# Side-chain replacements in a minibinder against LemA

The starting design was a helical minibinder of 64 residues, modelled with its first two helices lying against a helical surface of the LemA protein from Hyphomicrobiales.

Target sequence: MEWHWFALLALVGAGLMIWHAFNRLGALDSRCDRAFADIDVQLKHRHNLLPNLLETVRAFANQELEILGKVTAARGAALGAQTPEQVMAAEADLSVGLARLMAVVESYPQLQSSAHFQQLRMEISDAENKIAASRRFFNASVDEYNATLRQFPANFVANLARHHRRRTFFDIGVERVLLDEAPVLKF

Starting binder sequence: DSFATEAMAELFLAKLQRAKDTGSKADREDAKFLLKQLRKRYRKSGDEASYRKLKRAYRRVLGQ

This is the structural model for those sequences.
Amino acid sequence: MEWHWFALLALVGAGLMIWHAFNRLGALDSRCDRAFADIDVQLKHRHNLLPNLLETVRAFANQELEILGKVTAARGAALGAQTPEQVMAAEADLSVGLARLMAVVESYPQLQSSAHFQQLRMEISDAENKIAASRRFFNASVDEYNATLRQFPANFVANLARHHRRRTFFDIGVERVLLDEAPVLKF
Amino acid sequence: DSFATEAMAELFLAKLQRAKDTGSKADREDAKFLLKQLRKRYRKSGDEASYRKLKRAYRRVLGQ
Repeated sequence: MEWHWFALLALVGAGLMIWHAFNRLGALDSRCDRAFADIDVQLKHRHNLLPNLLETVRAFANQELEILGKVTAARGAALGAQTPEQVMAAEADLSVGLARLMAVVESYPQLQSSAHFQQLRMEISDAENKIAASRRFFNASVDEYNATLRQFPANFVANLARHHRRRTFFDIGVERVLLDEAPVLKF
Repeated sequence: DSFATEAMAELFLAKLQRAKDTGSKADREDAKFLLKQLRKRYRKSGDEASYRKLKRAYRRVLGQ
């Protein structure tokens, strides 16, 4: 009779371990989703600043049609992106275009003396810093999620819950780029 | 990089305020996680005073 009592305790203990692992994975997965949504908020904020910036530069530097066109095209590509990979590529192109635009604008003294332009430049720079902060939050969140997935008993729970594994592979692709590690799995 | 850390502090404060206003458990956990990440960054830069300000704000709002 005592042997059955020990077996019952072992089953209850195992069930509690699995329950805690299931809840932990769900919480970490939700944090990754929220962290990505925070990036998206900051990207949208930057996009809202761009029309005013572009029109201001055009008013003083209308001969810079190529770089203004490249930034406009990069903004359009970012707004039309459907997948996180497309979003990240288009937003990287936009950041490069904005950096080039700011370098070119240094050749225009009337823009440099414009308080309106300087305010827009500061707002863009602030948005870029907030995007970087949001990316760091996302990277830390994904890192903890993936580290947990490699640990017992969460690795068993992830295998049983196929849905979590599919989300992880998608996030692993983004994590690979952000962690400076060679890709193990491709999308 | 110091500007990225300041922006992370602003994100932390935004999450903290939302957790206070709505009682959101998710925002509370995100704020706690961000405070942990900010501790690492401020320790690396040697600015413990800024970390203590954020920790005090966290305790006042959520840790009581």

Binder residues L11, D30, F33 and L34 gathered around target F137, while binder A7 and M8 rested against the target helix bearing N129, A133 and R136. Salt bridges joined binder D1, K15 and D30 to target R136, D38 and R34, respectively.

All structures and outcomes here came from computation, and none from measurement. Each candidate was built on and compared with the template, meaning the best design up to that point. Replacements always refer to binder residues.

## A4Y

A4Y was predicted to weaken binding relative to the template. In helix 1, the alanine had only grazed target A132, A133 and R136. With tyrosine, the binder could not be placed reliably, possibly because the ring needed more room than this spot offered.

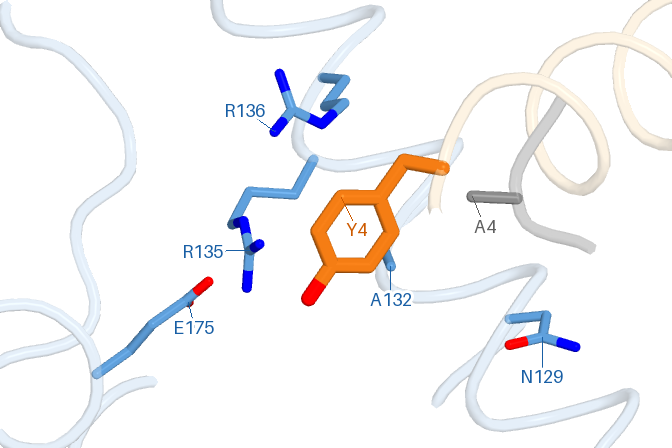
A4Y, with the old side chain in gray, the new one in orange, and target residues including A132 and R136 in blue. Each close-up shows one of several predicted models, with close polar atoms joined by dashes; the text counts only contacts that most of the models share.

## F33M

The F33M candidate was dropped for poorer predicted binding. From helix 2, the phenylalanine had lain against target R31, F137, A140 and S141. Methionine left the binding mode uncertain, suggesting that a flexible hydrophobic chain could not stand in for the flat ring.

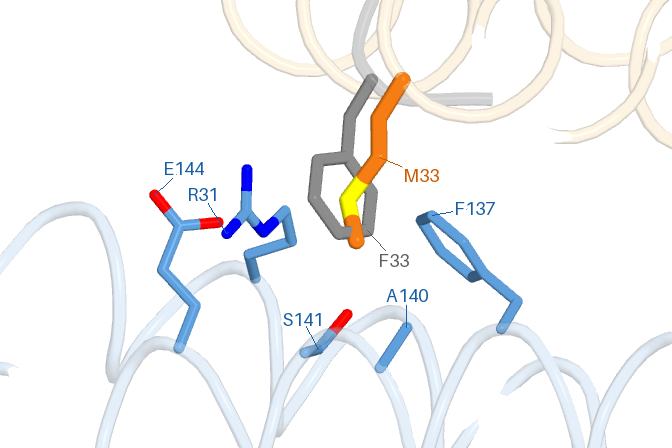
F33M beside target R31, F137, A140 and S141.

## M8Y/D30W

For M8Y/D30W, the computed verdict was a severely impaired binder. M8 in helix 1 had touched target A133 and R136, and D30 in helix 2 had paired with target R34 while leaning on F137. No dependable complex emerged. Added bulk or the lost charge could have been responsible, and the two replacements were not separated.

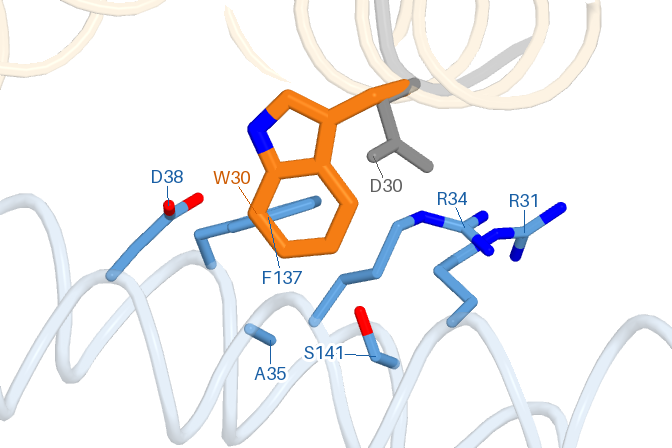
D30W, overlaid on the earlier design's pose, near target R31, R34, D38 and F137.

## F3T/F33K

The binder received F3T/F33K, and predicted binding declined steeply. F3 in helix 1 had merely brushed target N129, whereas F33 had been central to the interface. The candidate found no clear placement. A charge on the patch around target F137 was a plausible cause, although F3T may have contributed.

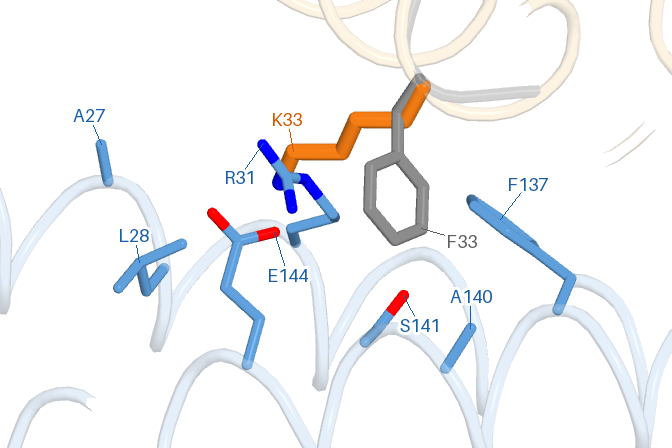
F33K, overlaid on the earlier design's pose, near target R31, F137, A140 and E144.

## E10Y

Incorporating E10Y reduced predicted affinity. The helix 1 glutamate had sat near target D126, another negative charge, so a neutral residue might have seemed helpful. Tyrosine instead left the pose uncertain, which the starting contacts did not explain.

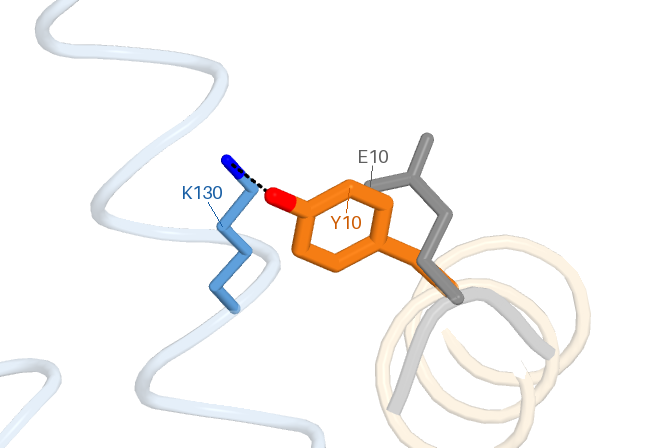
E10Y beside target K130.

## R41M

R41M was predicted to make the binder more potent than the template. The helix 2 arginine had pressed against target R136, bringing two positive charges together. Methionine kept that contact, probably fitting the hydrocarbon part of the target side chain without the repulsion. This candidate became the template.

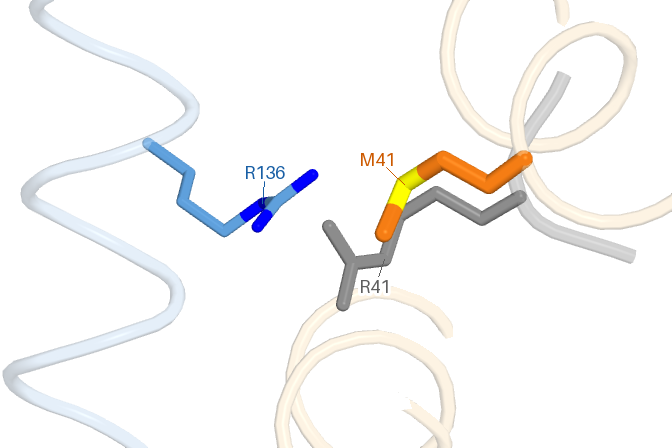
R41M beside target R136.

## E48D

The E48D candidate brought neither gain nor loss in predicted binding. Neither acid at this helix 3 position made lasting contact with the target, so shortening the side chain presumably mattered little. The template kept E48.

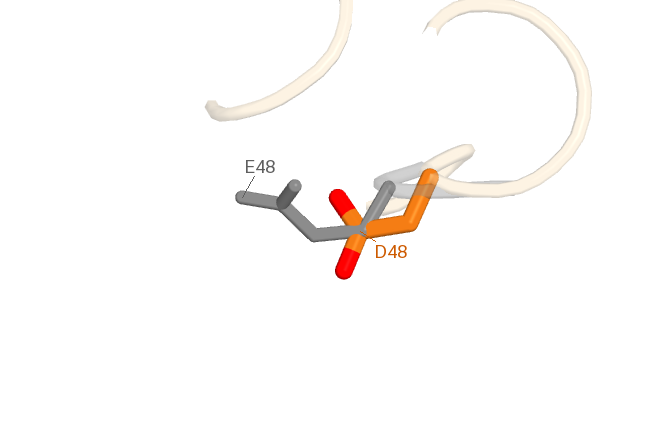
E48D, with no target residue close enough to be drawn.

## A26W

The computed verdict on A26W was weaker binding. Both alanine and tryptophan at this helix 2 position lay against target R34. The larger side chain found no new partner, and the contacts gave no clear reason for the decline.

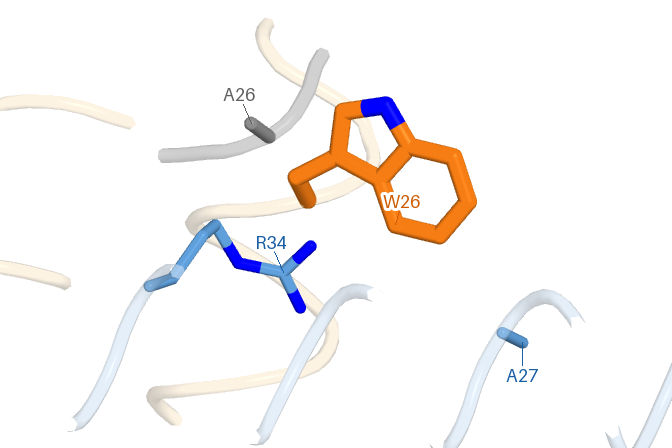
A26W beside target A27 and R34.

## A7S/D30V

With A7S/D30V, the modelled outcome was a large loss of binding. A7 in helix 1 had rested on target N129, and D30 had formed the salt bridge to target R34. The candidate had no trustworthy pose. Valine's inability to pair with arginine may explain this, but the more polar serine could also have played a part.

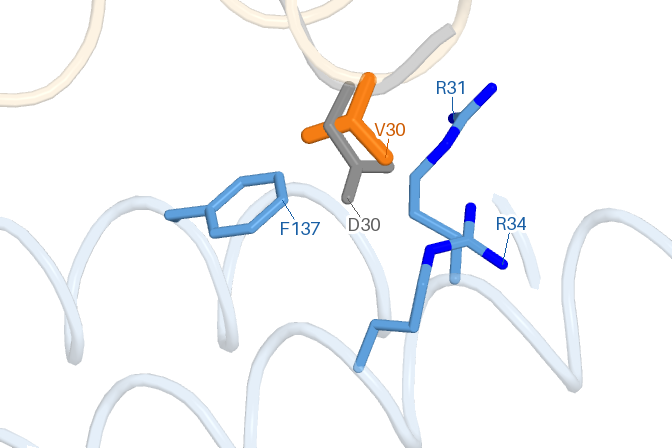
D30V, overlaid on the earlier design's pose, near target R31, R34 and F137.

## F33W

Introducing F33W sharply lowered predicted affinity. Phenylalanine's fit against target R31, F137, A140 and S141 gave way to an uncertain placement. Aromatic character was apparently not enough, and the double ring may have been too large.

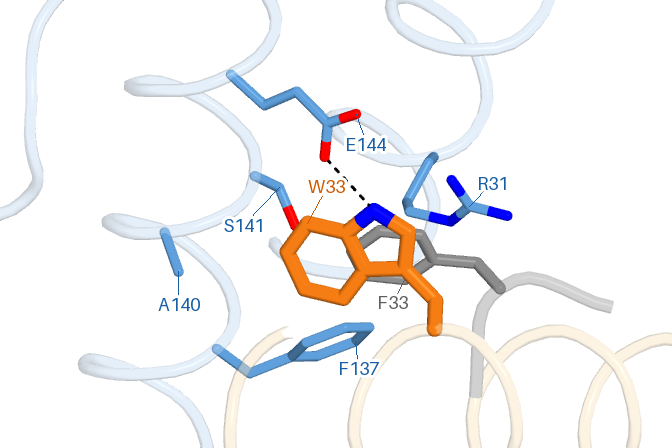
F33W among target R31, F137, A140, S141 and E144.

## F33Y

F33Y was predicted to leave the binder far less potent than the template. Tyrosine added only a hydroxyl to the ring that had met target F137 and its neighbours, yet no reliable complex resulted. Together with methionine and tryptophan, this suggested a site suited to both the shape and the nonpolar edge of phenylalanine.

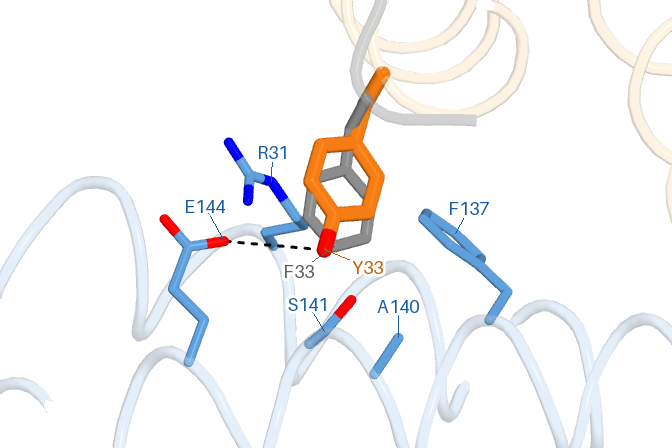
F33Y among target R31, F137, A140, S141 and E144.

## A4E/K15Y

The A4E/K15Y candidate came out about level with the template in predicted binding. In helix 1, E4 turned a glancing contact into a salt bridge with target R136. Y15 exchanged lysine's salt bridge to target D38 for a hydrogen bond, and lay against D38 and F137. Elsewhere, binder D30 gained a salt bridge to target R31, and binder A26 lost touch with target R34. These shifts may have cancelled out, and the template stayed unchanged.

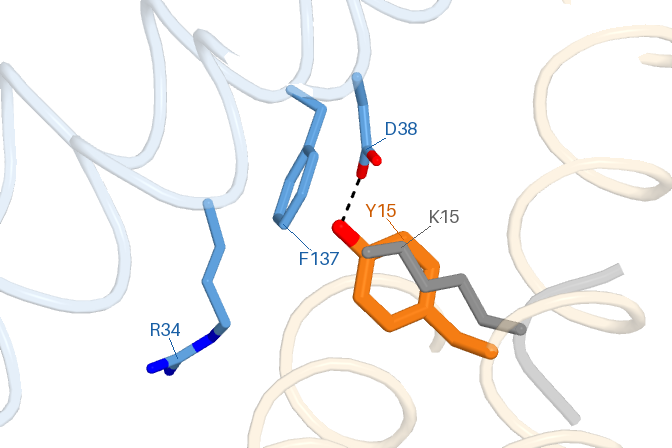
K15Y beside target R34, D38 and F137.

## D30A

For D30A, the computed verdict was greatly impaired binding. Alanine removed the carboxylate that had paired with target R34 next to F137, and the binder's position became uncertain. This single replacement showed that D30 mattered in its own right, probably through its charge, consistent with the earlier pairs that removed it.

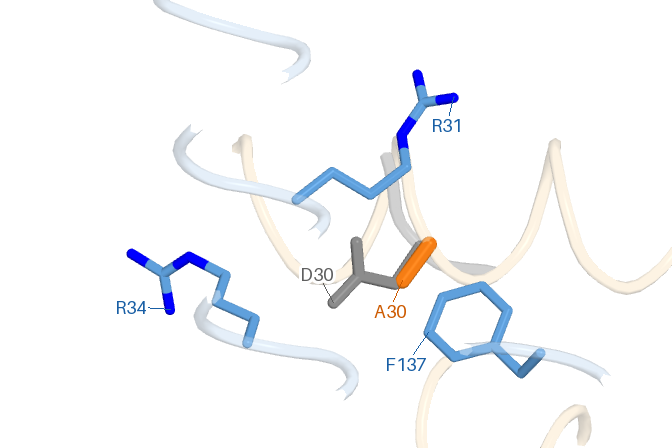
D30A beside target R31, R34 and F137.

## E10T

The E10T replacement led to a decline in predicted binding. Threonine removed the like-charge approach to target D126 but made no stable contact of its own. Since tyrosine had also fared worse, the glutamate may have offered something useful, perhaps attraction to nearby target K130.

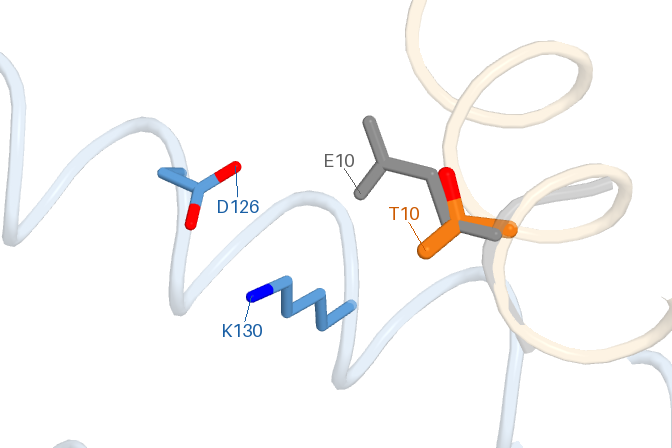
E10T beside target D126 and K130.

## A7Q/D30Y

Incorporating A7Q/D30Y greatly reduced expected affinity. The small alanine against target N129 and the aspartate paired with target R34 both gave way to larger, neutral residues, and no convincing pose remained. Losing D30 could have sufficed, so the effect of glutamine remained unknown.

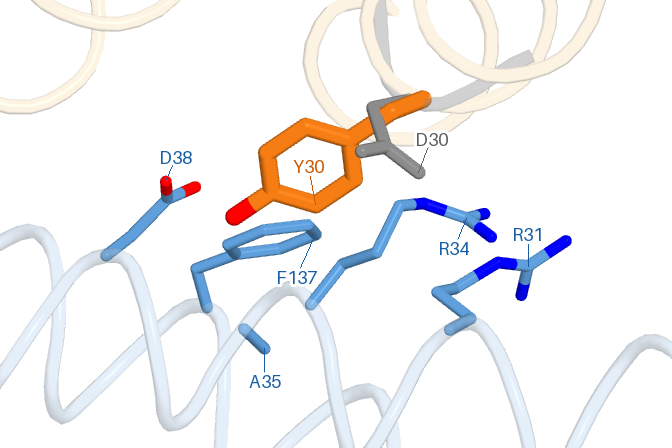
D30Y, overlaid on the earlier design's pose, near target R31, R34, D38 and F137.

## A4E

A4E alone was predicted to strengthen binding over the template. Where alanine had just skimmed target A133 and R136, glutamate settled against A132 and A133 and formed a salt bridge with R136. A flexible acid seemed to suit this spot in a way that tyrosine's bulky ring had not. The result also implied that K15Y had offset the benefit in the earlier pair. A4E joined R41M in the template.

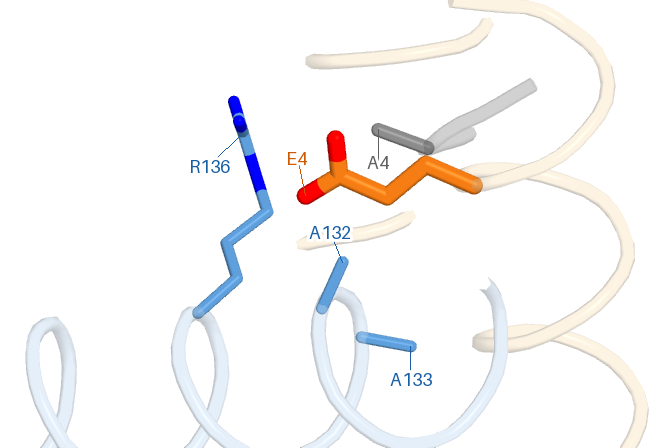
A4E beside target A132, A133 and R136.

## S2A/F3G

The S2A/F3G candidate was kept for better predicted binding. At the start of helix 1, position 2 had no persistent target contact before or after, and glycine at position 3 brushed target N129 as phenylalanine had. The contacts did not explain the gain, and neither replacement could be credited alone.

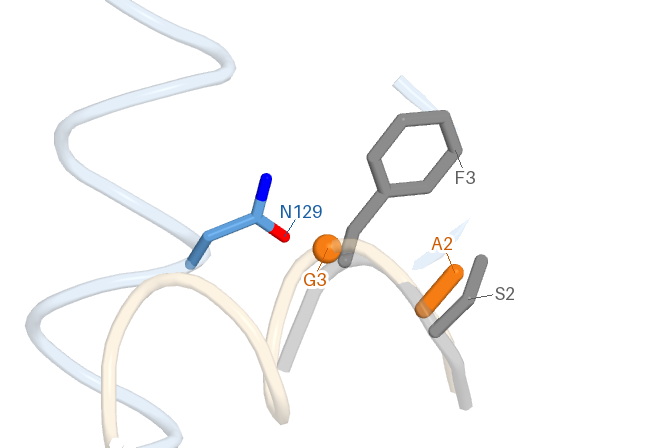
S2A/F3G shown with target N129.

## The final design

The best design overall carried S2A/F3G/A4E/R41M. Its predicted binding was far better than that of the starting design, and its interface was modelled with confidence.

Final binder sequence: DAGETEAMAELFLAKLQRAKDTGSKADREDAKFLLKQLRKMYRKSGDEASYRKLKRAYRRVLGQ

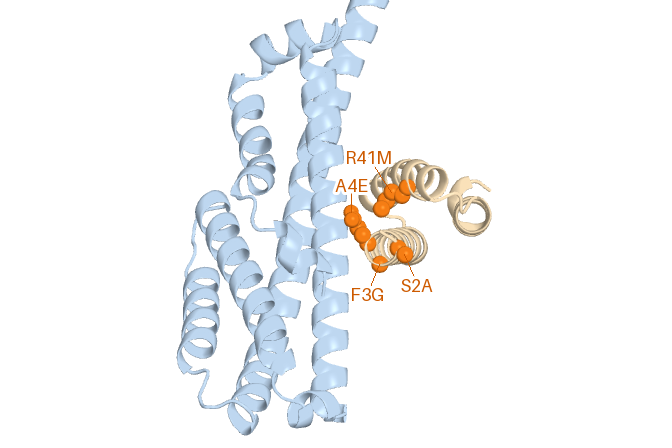
The whole final complex, with the target in pale blue, the binder in pale orange, and side chains that differ from the start as orange spheres.

## What this target wants from a binder

The predictions favored a hydrophobic centre around target F137, supplied by binder L11, F33 and L34. Phenylalanine at position 33 outperformed methionine, tryptophan and tyrosine. Binder A7, M8, A26 and Q37 added surrounding contacts. L11, L34 and Q37 were never varied, and A7 and M8 changed only alongside D30, so their preferences remained open.

Around that centre, the predictions favored acids facing the target's basic residues: binder D30 against target R34, binder E4 against target R136, and binder E10, which paired with target K130 in the final model despite lying near D126. Neutral methionine was preferred to arginine at binder position 41, next to target R136. Opposite target D38, binder K15 appeared preferable to tyrosine, at least with E4 present.

The changes to avoid, by these predictions, were replacing binder F33, removing the acid at position 30 or 10, putting a large aromatic at position 4 or 26, and setting a positive charge against target R136.